# Tuning a nanobody against a bacterial transcriptional regulator

The target is a bacterial transcriptional regulator, or possibly one domain of it, and the binder is a nanobody.

Target sequence: MGFVSKEKFAVEVGKRIKKYREEAGMSQEELAHKCEMYRTYIGHLENGRYSPSAYILMKIAKSLKTPIQNLYP

Starting nanobody: QVQLVETGGGLVQAGGSLRLSCAASGNISSFSVMGWFRQAPGKQRELVAAIFSSGDTDYADSVKGRFTISRDNTKGSVYLQMNSLKPEDTAVYYCAASYNPYSPSDIDYWGRGTQVTVSS

In silico complex, binder last:
């Protein structure tokens, strides 16, 4: 069994970002502000458009106050 | 080298409109994002609106429905149409451009700013 595809990985990470953002009661705008990112970029990540770097995931996890492993499938 | 020059600021009564223009010296199609920030006295500079090379736009919640950002690649210009202005919109408005489409904290070029004052 090889690695999960980059596309499938991005979709699952995006779902997890959305899940934990909603559990924290944050809008995309609020999360974007905390992460120093554009709201459109948060939207793209949640929709699985990009496979974010480890640094981007660290910023998101810290802003959501959740362990970074929760954002990985 | 790129220079950004803002025009269109001024004094306007609440409820009025202004259109800000930003002329860039150079090819604006190379920037991933261009936009407008503002800074009121005693406050931090904040993103107002951004337009991406994809055509996507992003707005601060406080201006949604009132402000519209647009660009004209043939003229090398970016515009901010500001309608239904409020005294809270009073600030220096800065044009900005960046090669980084992910973070408004990473701006490559700033304009000098234009004052917008909204009187009640």
């Amino acid at each position: 069994m090889g690695f999960v595809s980059k596309e499938k990985f991005a979709v699952e990470v995006g779902k997890r970002i959305k899940k934990y953002r909603e559990e924290a009661g944050m809008s995309q705008e609020e999360l974007a502000h905390k992460c120093e990112m554009y709201r459109t970029y948060i939207g793209h990540l949640e929709n699985g458009r990009y496979s974010p770097s480890a640094y981007i995931l660290m910023k998101i996890a810290k802003s959501l106050k959740t362990p970074i492993q929760n954002l990985y499938p | 080298q790129v220079q950004l020059v803002e025009t269109g600021g001024g004094l306007v009564q609440a409820g009025g409109s202004l259109r800000l223009s930003c002329a860039a010296s150079g090819n604006i199609s190379s920037f991933s994002v261009m936009g407008w920030f503002r800074q009121a006295p005693g406050k931090q500079r904040e993103l107002v609106a951004a337009i991406f090379s994809s055509g996507d736009t992003d707005y601060a919640d406080s201006v949604k429905g009132r402000f519209t950002i647009s660009r004209d690649n043939t003229k090398g210009s970016v515009y901010l149409q500001m309608n239904s202005l409020k005294p809270e919109d009073t600030a220096v408005y800065y044009c900005a451009a960046s090669y980084n489409p992910y973070s408004p904290s990473d701006i490559d070029y700033w304009g000098r700013g234009t004052q917008v004052t909204v009187s009640s």

The site on the target combines helix residues, including Arg39, Thr40, Tyr41, His44 and Ile56, with loop residues such as Met37, Tyr38 and Tyr50. The nanobody meets it with its three variable loops (CDR1 to CDR3) and part of its framework. Residues are numbered sequentially along each chain, not by an antibody scheme.

Nothing here is measured: the structures are predictions, and each effect comes from comparing how the modelled interfaces score. Every mutant is built on the best design so far, called the baseline, and judged against it.

## 1. Ser103 to Ala and Pro104 to His

In the nanobody's CDR3, Ser103 hydrogen bonds to the backbone of target Glu36, while Pro104 rests against target Met37 and Tyr38. Substituting both is predicted to impair binding.

The mutant cannot be placed reliably on the target. It gives up a hydroxyl and a loop-stiffening ring together, so either substitution could be responsible. The starting design remains the baseline.

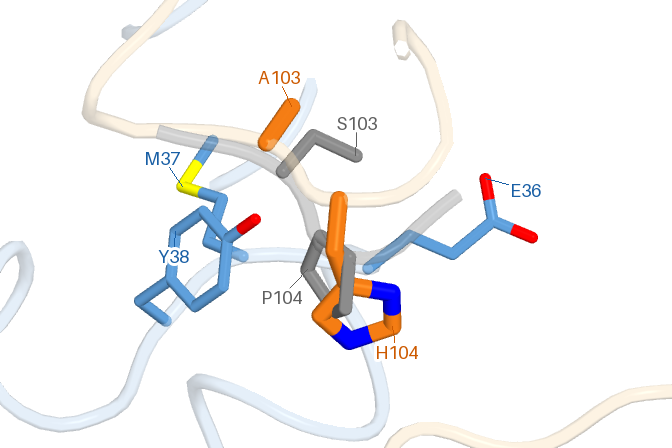
Ser103 to Ala and Pro104 to His, with old side chains in gray, new ones in orange, and target Glu36, Met37 and Tyr38 in blue. The close-ups each come from a single predicted structure, whose polar contacts are dashed; the description keeps to bonds found in a majority of the models.

## 2. Tyr102 to Lys and Ser103 to Phe

Tyr102 of CDR3 lies against target Tyr41 and makes a backbone-to-backbone hydrogen bond with target Tyr38. Its neighbor Ser103 bonds to the target's Glu36 backbone. With both replaced, the modelled interaction gets stronger.

Lys102 keeps both of the tyrosine's contacts. Phe103 trades the hydrogen bond for packing against target Met37 and Ile56, nonpolar partners well suited to a phenyl ring. That may explain the gain, though the substitutions are not tested separately. Both enter the baseline.

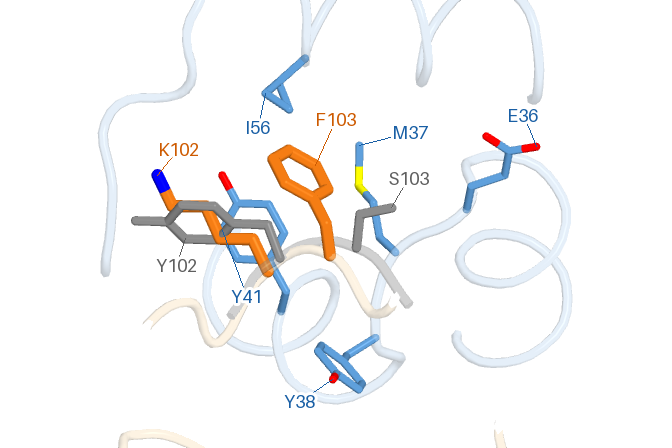
Tyr102 to Lys and Ser103 to Phe, beside target Glu36, Met37, Tyr38, Tyr41 and Ile56.

## 3. Lys102 to Glu

This substitution reverses the charge of the CDR3 residue that touches target Tyr41 and pairs with the Tyr38 backbone. The calculation favors it.

Glu102 retains those contacts, adds a hydrogen bond to Tyr41 and reaches target Ile56. Elsewhere, nanobody Asp58 gains a hydrogen bond to target Thr40, Pro101 meets target Tyr41, and Phe103 meets target Lys59. The interface seems to settle more closely, perhaps because a negative charge suits a surface bearing Lys59. Glu102 is carried forward.

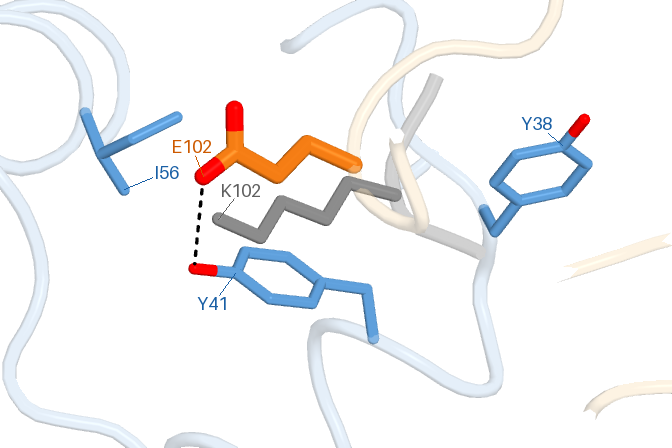
Lys102 to Glu, with target Tyr38, Tyr41 and Ile56.

## 4. Ala50 to Gly

The methyl group of Ala50, in CDR2, is one of several nanobody groups surrounding target Tyr38. Removing it is strongly disfavored by the calculation.

No dependable binding pose emerges. Glycine probably leaves a gap beside the tyrosine ring and may also loosen the nanobody's backbone. Ala50 stays.

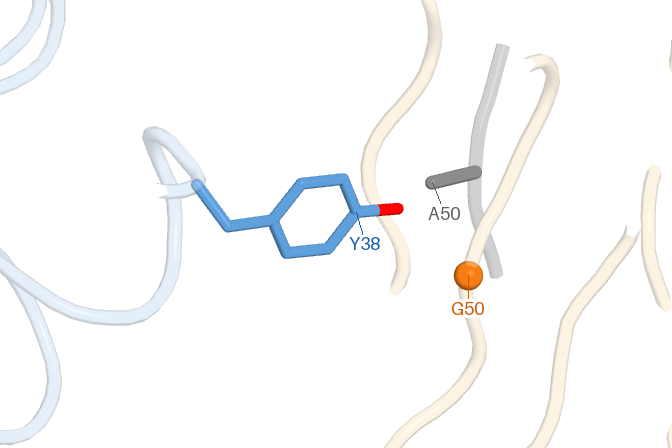
Ala50 to Gly, next to target Tyr38.

## 5. Asp56 to Tyr and Thr57 to Asn

In CDR2, Asp56 hydrogen bonds to target His44 and leans on target Thr40, which nanobody Thr57 only grazes. The double mutant is far inferior by the score.

Tyr56 lies against target His44 and Arg49 and hydrogen bonds to the arginine, while Asn57 still just brushes Thr40. The His44 hydrogen bond is gone, as is a salt bridge from framework Lys64 to target Glu29. The new contacts apparently cannot offset these losses, though blame cannot be assigned to one substitution. Neither is kept.

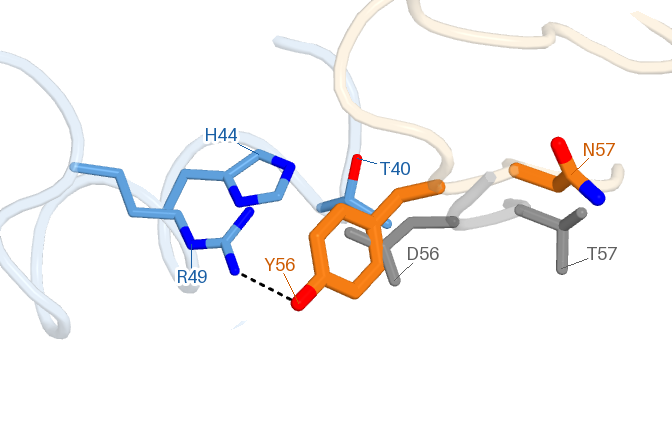
Asp56 to Tyr and Thr57 to Asn, near target Thr40, His44 and Arg49.

## 6. Pro101 to Ile

Pro101 in CDR3 sits against target Tyr41. Isoleucine in its place is predicted to improve binding.

Ile101 touches both Tyr41 and Tyr50 of the target, although nanobody Phe103 loses contact with target Lys59. A branched, nonpolar side chain plausibly covers more of these aromatic rings while still restraining the loop. This mutant becomes the baseline.

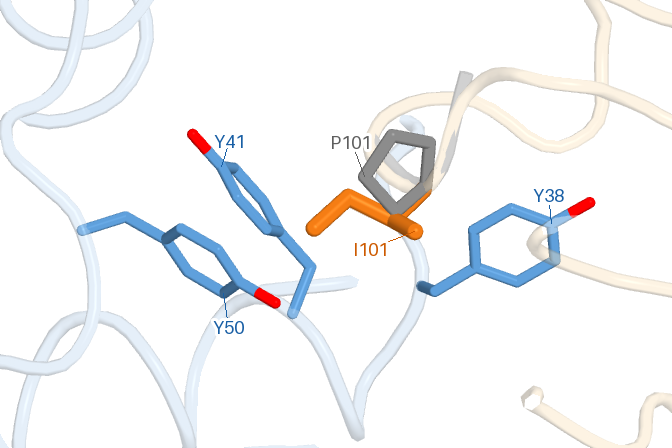
Pro101 to Ile, with target Tyr38, Tyr41 and Tyr50.

## 7. Glu102 to Tyr

In the current baseline, Glu102 contacts target Tyr41 and Ile56 and bonds to the Tyr38 backbone, but its hydrogen bond to Tyr41 is no longer seen. Restoring the original tyrosine makes the modelled interaction much weaker.

Tyr102 makes the same contacts, so they do not explain the drop. The lost negative charge or the ring's bulk may matter. Glu102 is retained.

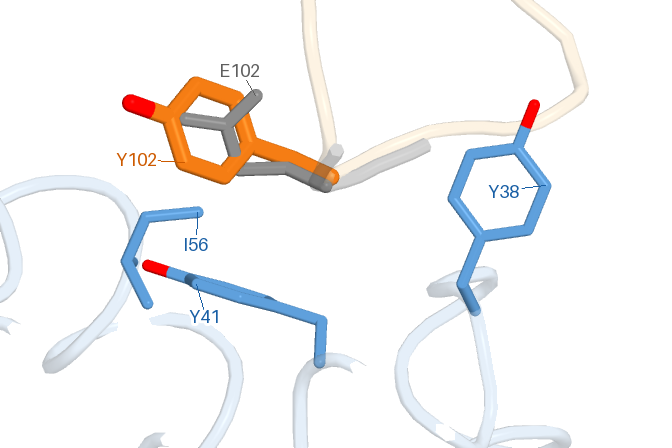
Glu102 to Tyr, beside target Tyr38, Tyr41 and Ile56.

## 8. Ile101 to Asn

Ile101 in CDR3 spans target Tyr41 and Tyr50, and asparagine is similar in size but polar. The swap is predicted to impair binding severely.

The complex has no trustworthy pose. An amide is likely a poor match for these rings, since it must shed water to lie against them. The baseline keeps Ile101.

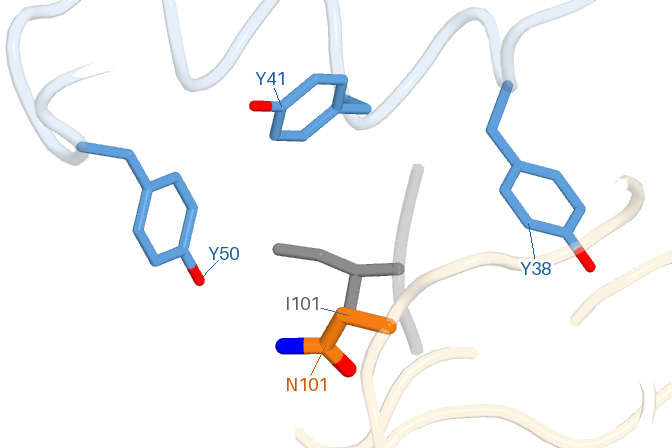
Ile101 to Asn, laid onto the baseline's pose, with target Tyr38, Tyr41 and Tyr50.

## 9. Asp58 to Pro

Asp58 in CDR2 nestles against target Arg39 and Thr40. It hydrogen bonds to both backbones and to the threonine side chain, and forms a salt bridge with the arginine. The calculation heavily disfavors proline here.

The mutant's position on the target becomes uncertain. Proline's side chain can supply none of those polar interactions, and its ring may distort the nanobody strand. Asp58 remains.

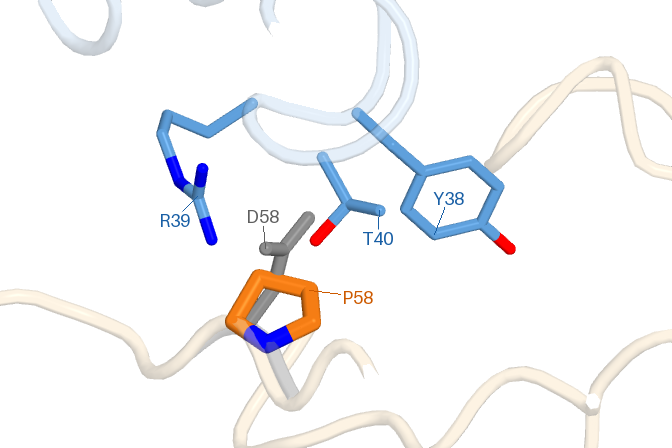
Asp58 to Pro, overlaid on the baseline's pose, with target Tyr38, Arg39 and Thr40.

## 10. Asn100 to Ser

Asn100 of CDR3 makes only glancing contact with target Tyr38. With serine there, the design is far inferior by the score.

Ser100 has no consistent contact with the target, while nanobody Glu102 regains its hydrogen bond to target Tyr41 and Phe103 again reaches target Lys59. These changes do not account for the result. Asparagine may help shape the loop, and it stays in the baseline.

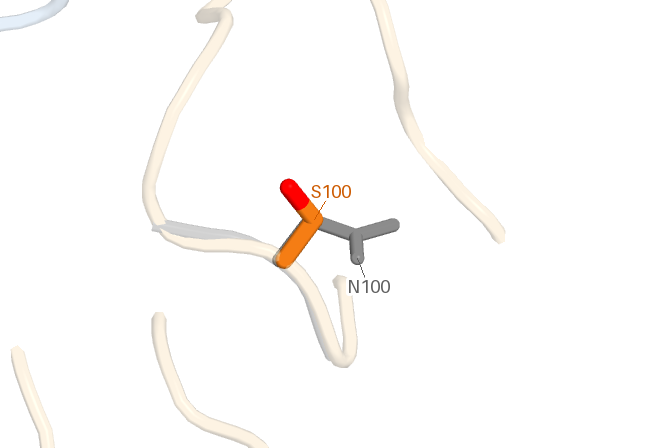
Asn100 to Ser, with no target residue close enough to be drawn.

## 11. Asp58 to Gln and Glu102 to Trp

Nanobody Asp58 holds target Arg39 and Thr40, while Glu102 lies along target Tyr38, Tyr41 and Ile56. Replacing both acids greatly weakens the modelled interaction.

No convincing pose is found. Glutamine is longer than aspartate and cannot form a salt bridge, and tryptophan needs much more room than glutamate. This mutant cannot separate the two effects, and the baseline is unchanged.

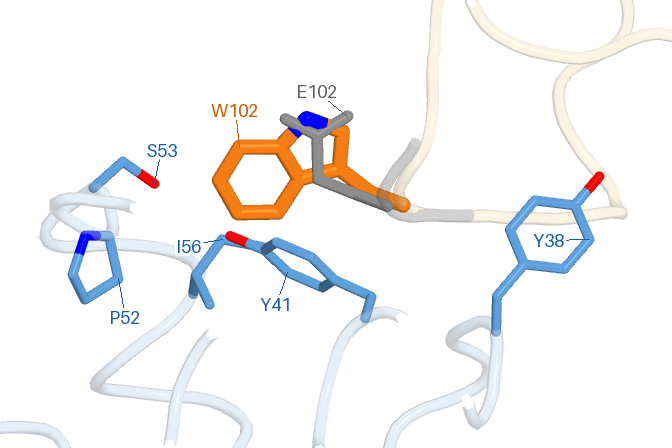
Glu102 to Trp, one of this mutant's substitutions, with target Tyr38, Tyr41, Pro52, Ser53 and Ile56.

## 12. Asp56 to Thr

Here CDR2's Asp56, which touches target Thr40 and hydrogen bonds to target His44, changes alone. Threonine is predicted to impair binding sharply.

Thr56 only skims those two residues and makes no hydrogen bond to them. Both replacements at this position lose the bond to His44, suggesting that the carboxylate has the reach and chemistry the histidine needs. Asp56 is kept.

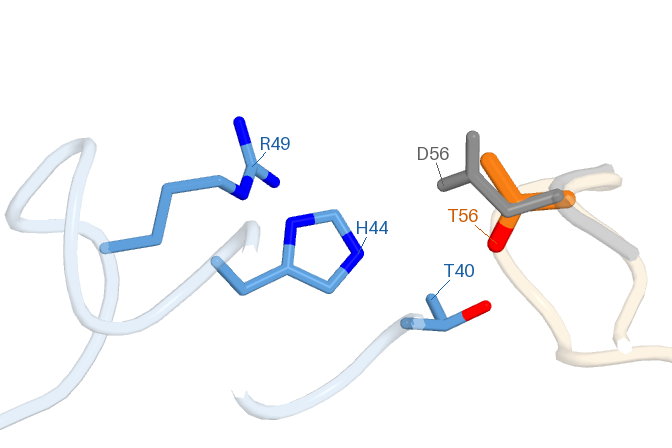
Asp56 to Thr, near target Thr40, His44 and Arg49.

## 13. Phe52 to Ser

The ring of Phe52, in CDR2, presses against target Tyr38 and Thr40. Shrinking it to serine is strongly disfavored by the calculation.

The nanobody no longer docks in a reliable way. A small polar side chain presumably leaves one wall of the pocket around Tyr38 open. Phe52 stays in place.

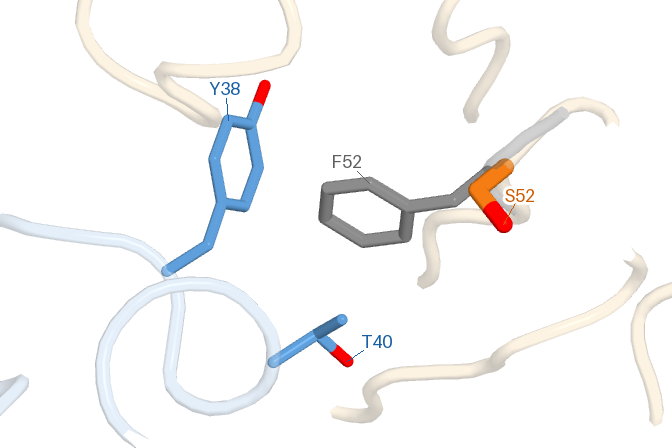
Phe52 to Ser, laid onto the baseline's pose, with target Tyr38 and Thr40.

## 14. Asp58 to Ser

Serine offers a small hydrogen-bonding group where CDR2's Asp58 engages target Arg39 and Thr40. The modelled interaction gets much weaker.

Ser58 hardly reaches either residue. The salt bridge and hydrogen bonds disappear, and nanobody Thr57 loses the backbone hydrogen bond it makes to Arg39 in the baseline. Polarity alone seems insufficient without aspartate's charge and length, so the substitution is dropped.

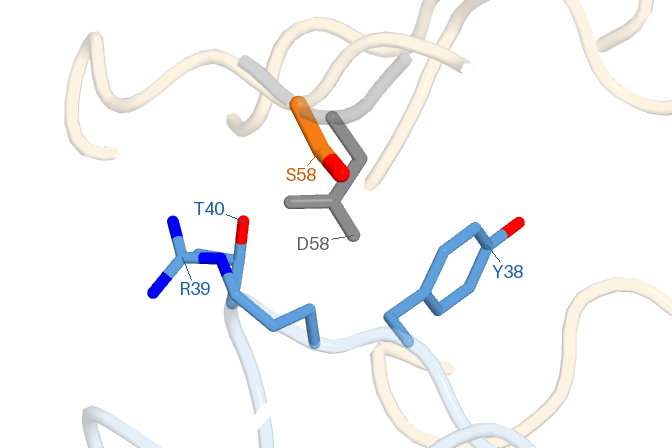
Asp58 to Ser, beside target Tyr38, Arg39 and Thr40.

## 15. Ile101 to Met

Methionine keeps the nonpolar character of Ile101, the CDR3 residue lying on target Tyr41 and Tyr50. By the score, this mutant is markedly inferior.

Its pose is too uncertain to interpret. Hydrophobicity is apparently not enough: proline and isoleucine are both compact and restrict the backbone, whereas methionine is long and flexible. Ile101 is retained.

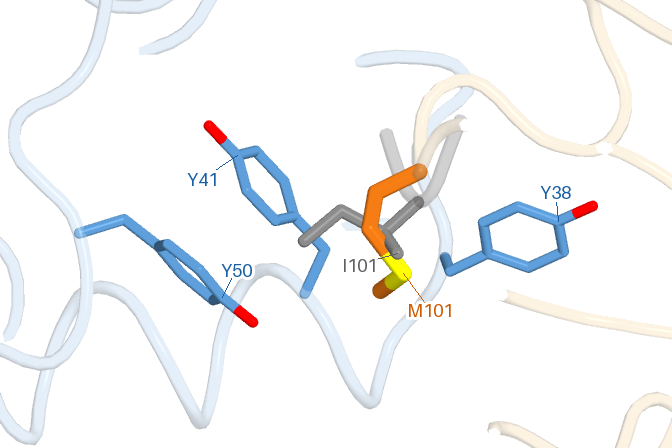
Ile101 to Met, overlaid on the baseline's pose, with target Tyr38, Tyr41 and Tyr50.

## 16. Phe103 to Tyr

Phe103 of CDR3 now sits among target Met37, Tyr55 and Ile56. Adding a hydroxyl to its ring is predicted to impair binding.

Tyr103 keeps Met37 and Ile56 but loses Tyr55. The hydroxyl gains no hydrogen bond to the target and may nudge the ring out of position in this largely nonpolar patch. The baseline keeps phenylalanine.

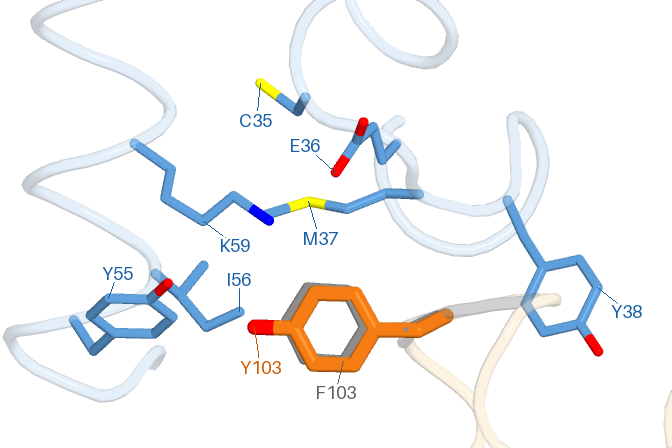
Phe103 to Tyr, with surrounding target residues including Met37, Tyr55, Ile56 and Lys59.

## 17. Thr57 to Ser and Asp58 to Gly

In CDR2, the backbone of Thr57 bonds to target Arg39, and Asp58 grips both Arg39 and Thr40. Trimming the two side chains is heavily disfavored by the calculation.

No reliable arrangement of the complex results. Losing the carboxylate is a likely cause, given the other substitutions at position 58, but Ser57 may contribute too. Neither is carried forward.

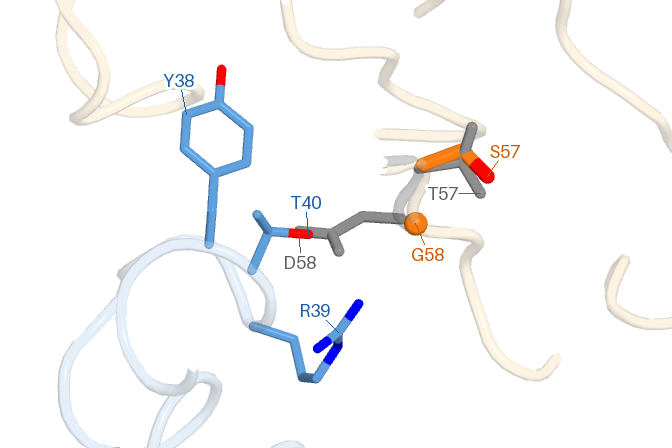
Thr57 to Ser and Asp58 to Gly, laid onto the baseline's pose, with target Tyr38, Arg39 and Thr40.

## 18. Ala50 to Gln

This mutant puts a longer, polar side chain where CDR2's Ala50 meets target Tyr38. The modelled interaction becomes far weaker.

The pose is again unresolved. Glutamine probably crowds the space that the tyrosine occupies. Since glycine also fares badly, a methyl group looks like a close fit, and Ala50 remains.

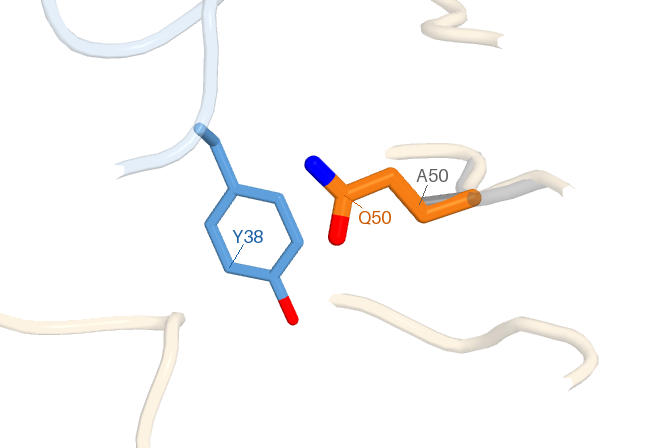
Ala50 to Gln, overlaid on the baseline's pose, next to target Tyr38.

## 19. Glu102 to Trp

Tryptophan now replaces CDR3's Glu102, the residue touching target Tyr38, Tyr41 and Ile56, with Asp58 left intact. A large loss of binding is predicted.

The mutant has no credible pose, so this substitution alone could account for the outcome of mutant 11. As with tyrosine, a bulky, uncharged ring seems ill suited here. Glu102 stays.

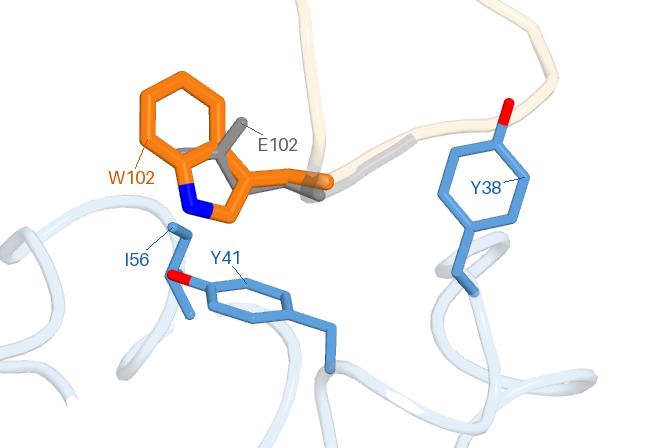
Glu102 to Trp, beside target Tyr38, Tyr41 and Ile56.

## What this target wants from a binder

The best design is mutant 6, which differs from the start by Pro101 to Ile, Tyr102 to Glu and Ser103 to Phe. It is predicted to bind far better than the starting nanobody, and its modelled interface is moderately confident.

Final nanobody: QVQLVETGGGLVQAGGSLRLSCAASGNISSFSVMGWFRQAPGKQRELVAAIFSSGDTDYADSVKGRFTISRDNTKGSVYLQMNSLKPEDTAVYYCAASYNIEFPSDIDYWGRGTQVTVSS

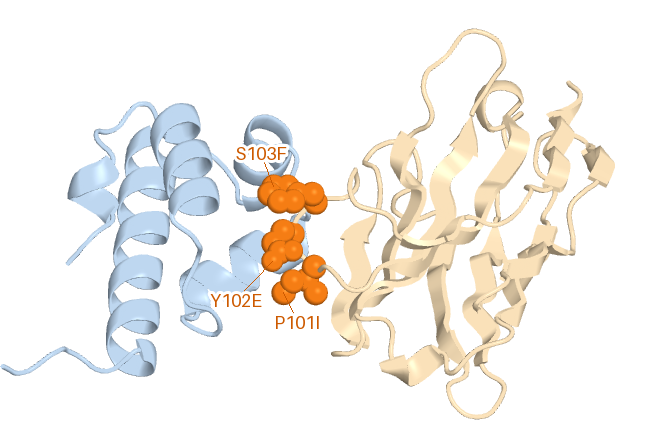
The final complex, with the target in pale blue, the nanobody in pale orange and the side chains that differ from the start as orange spheres.

The predictions favor a snug, nonpolar pocket for target Tyr38, built from nanobody Val33, Leu47, Ala50, Phe52 and Pro104. Within it, they prefer a methyl group at position 50 and a ring at 52. Beside the pocket, they favor two aspartates on the nanobody: Asp58 for target Arg39 and Thr40, and Asp56 for target His44.

In CDR3, the calculation prefers compact, branched Ile101 against target Tyr41 and Tyr50, acidic Glu102 by target Tyr41 and Ile56, and the plain ring of Phe103 against target Met37, Tyr55 and Ile56. It also prefers asparagine to serine at position 100, despite little direct contact.

The predictions argue against shrinking or overfilling the pocket and against removing either aspartate. They also disfavor polar or long, flexible side chains at nanobody position 101, large aromatics at 102, and a hydroxyl on the ring at 103.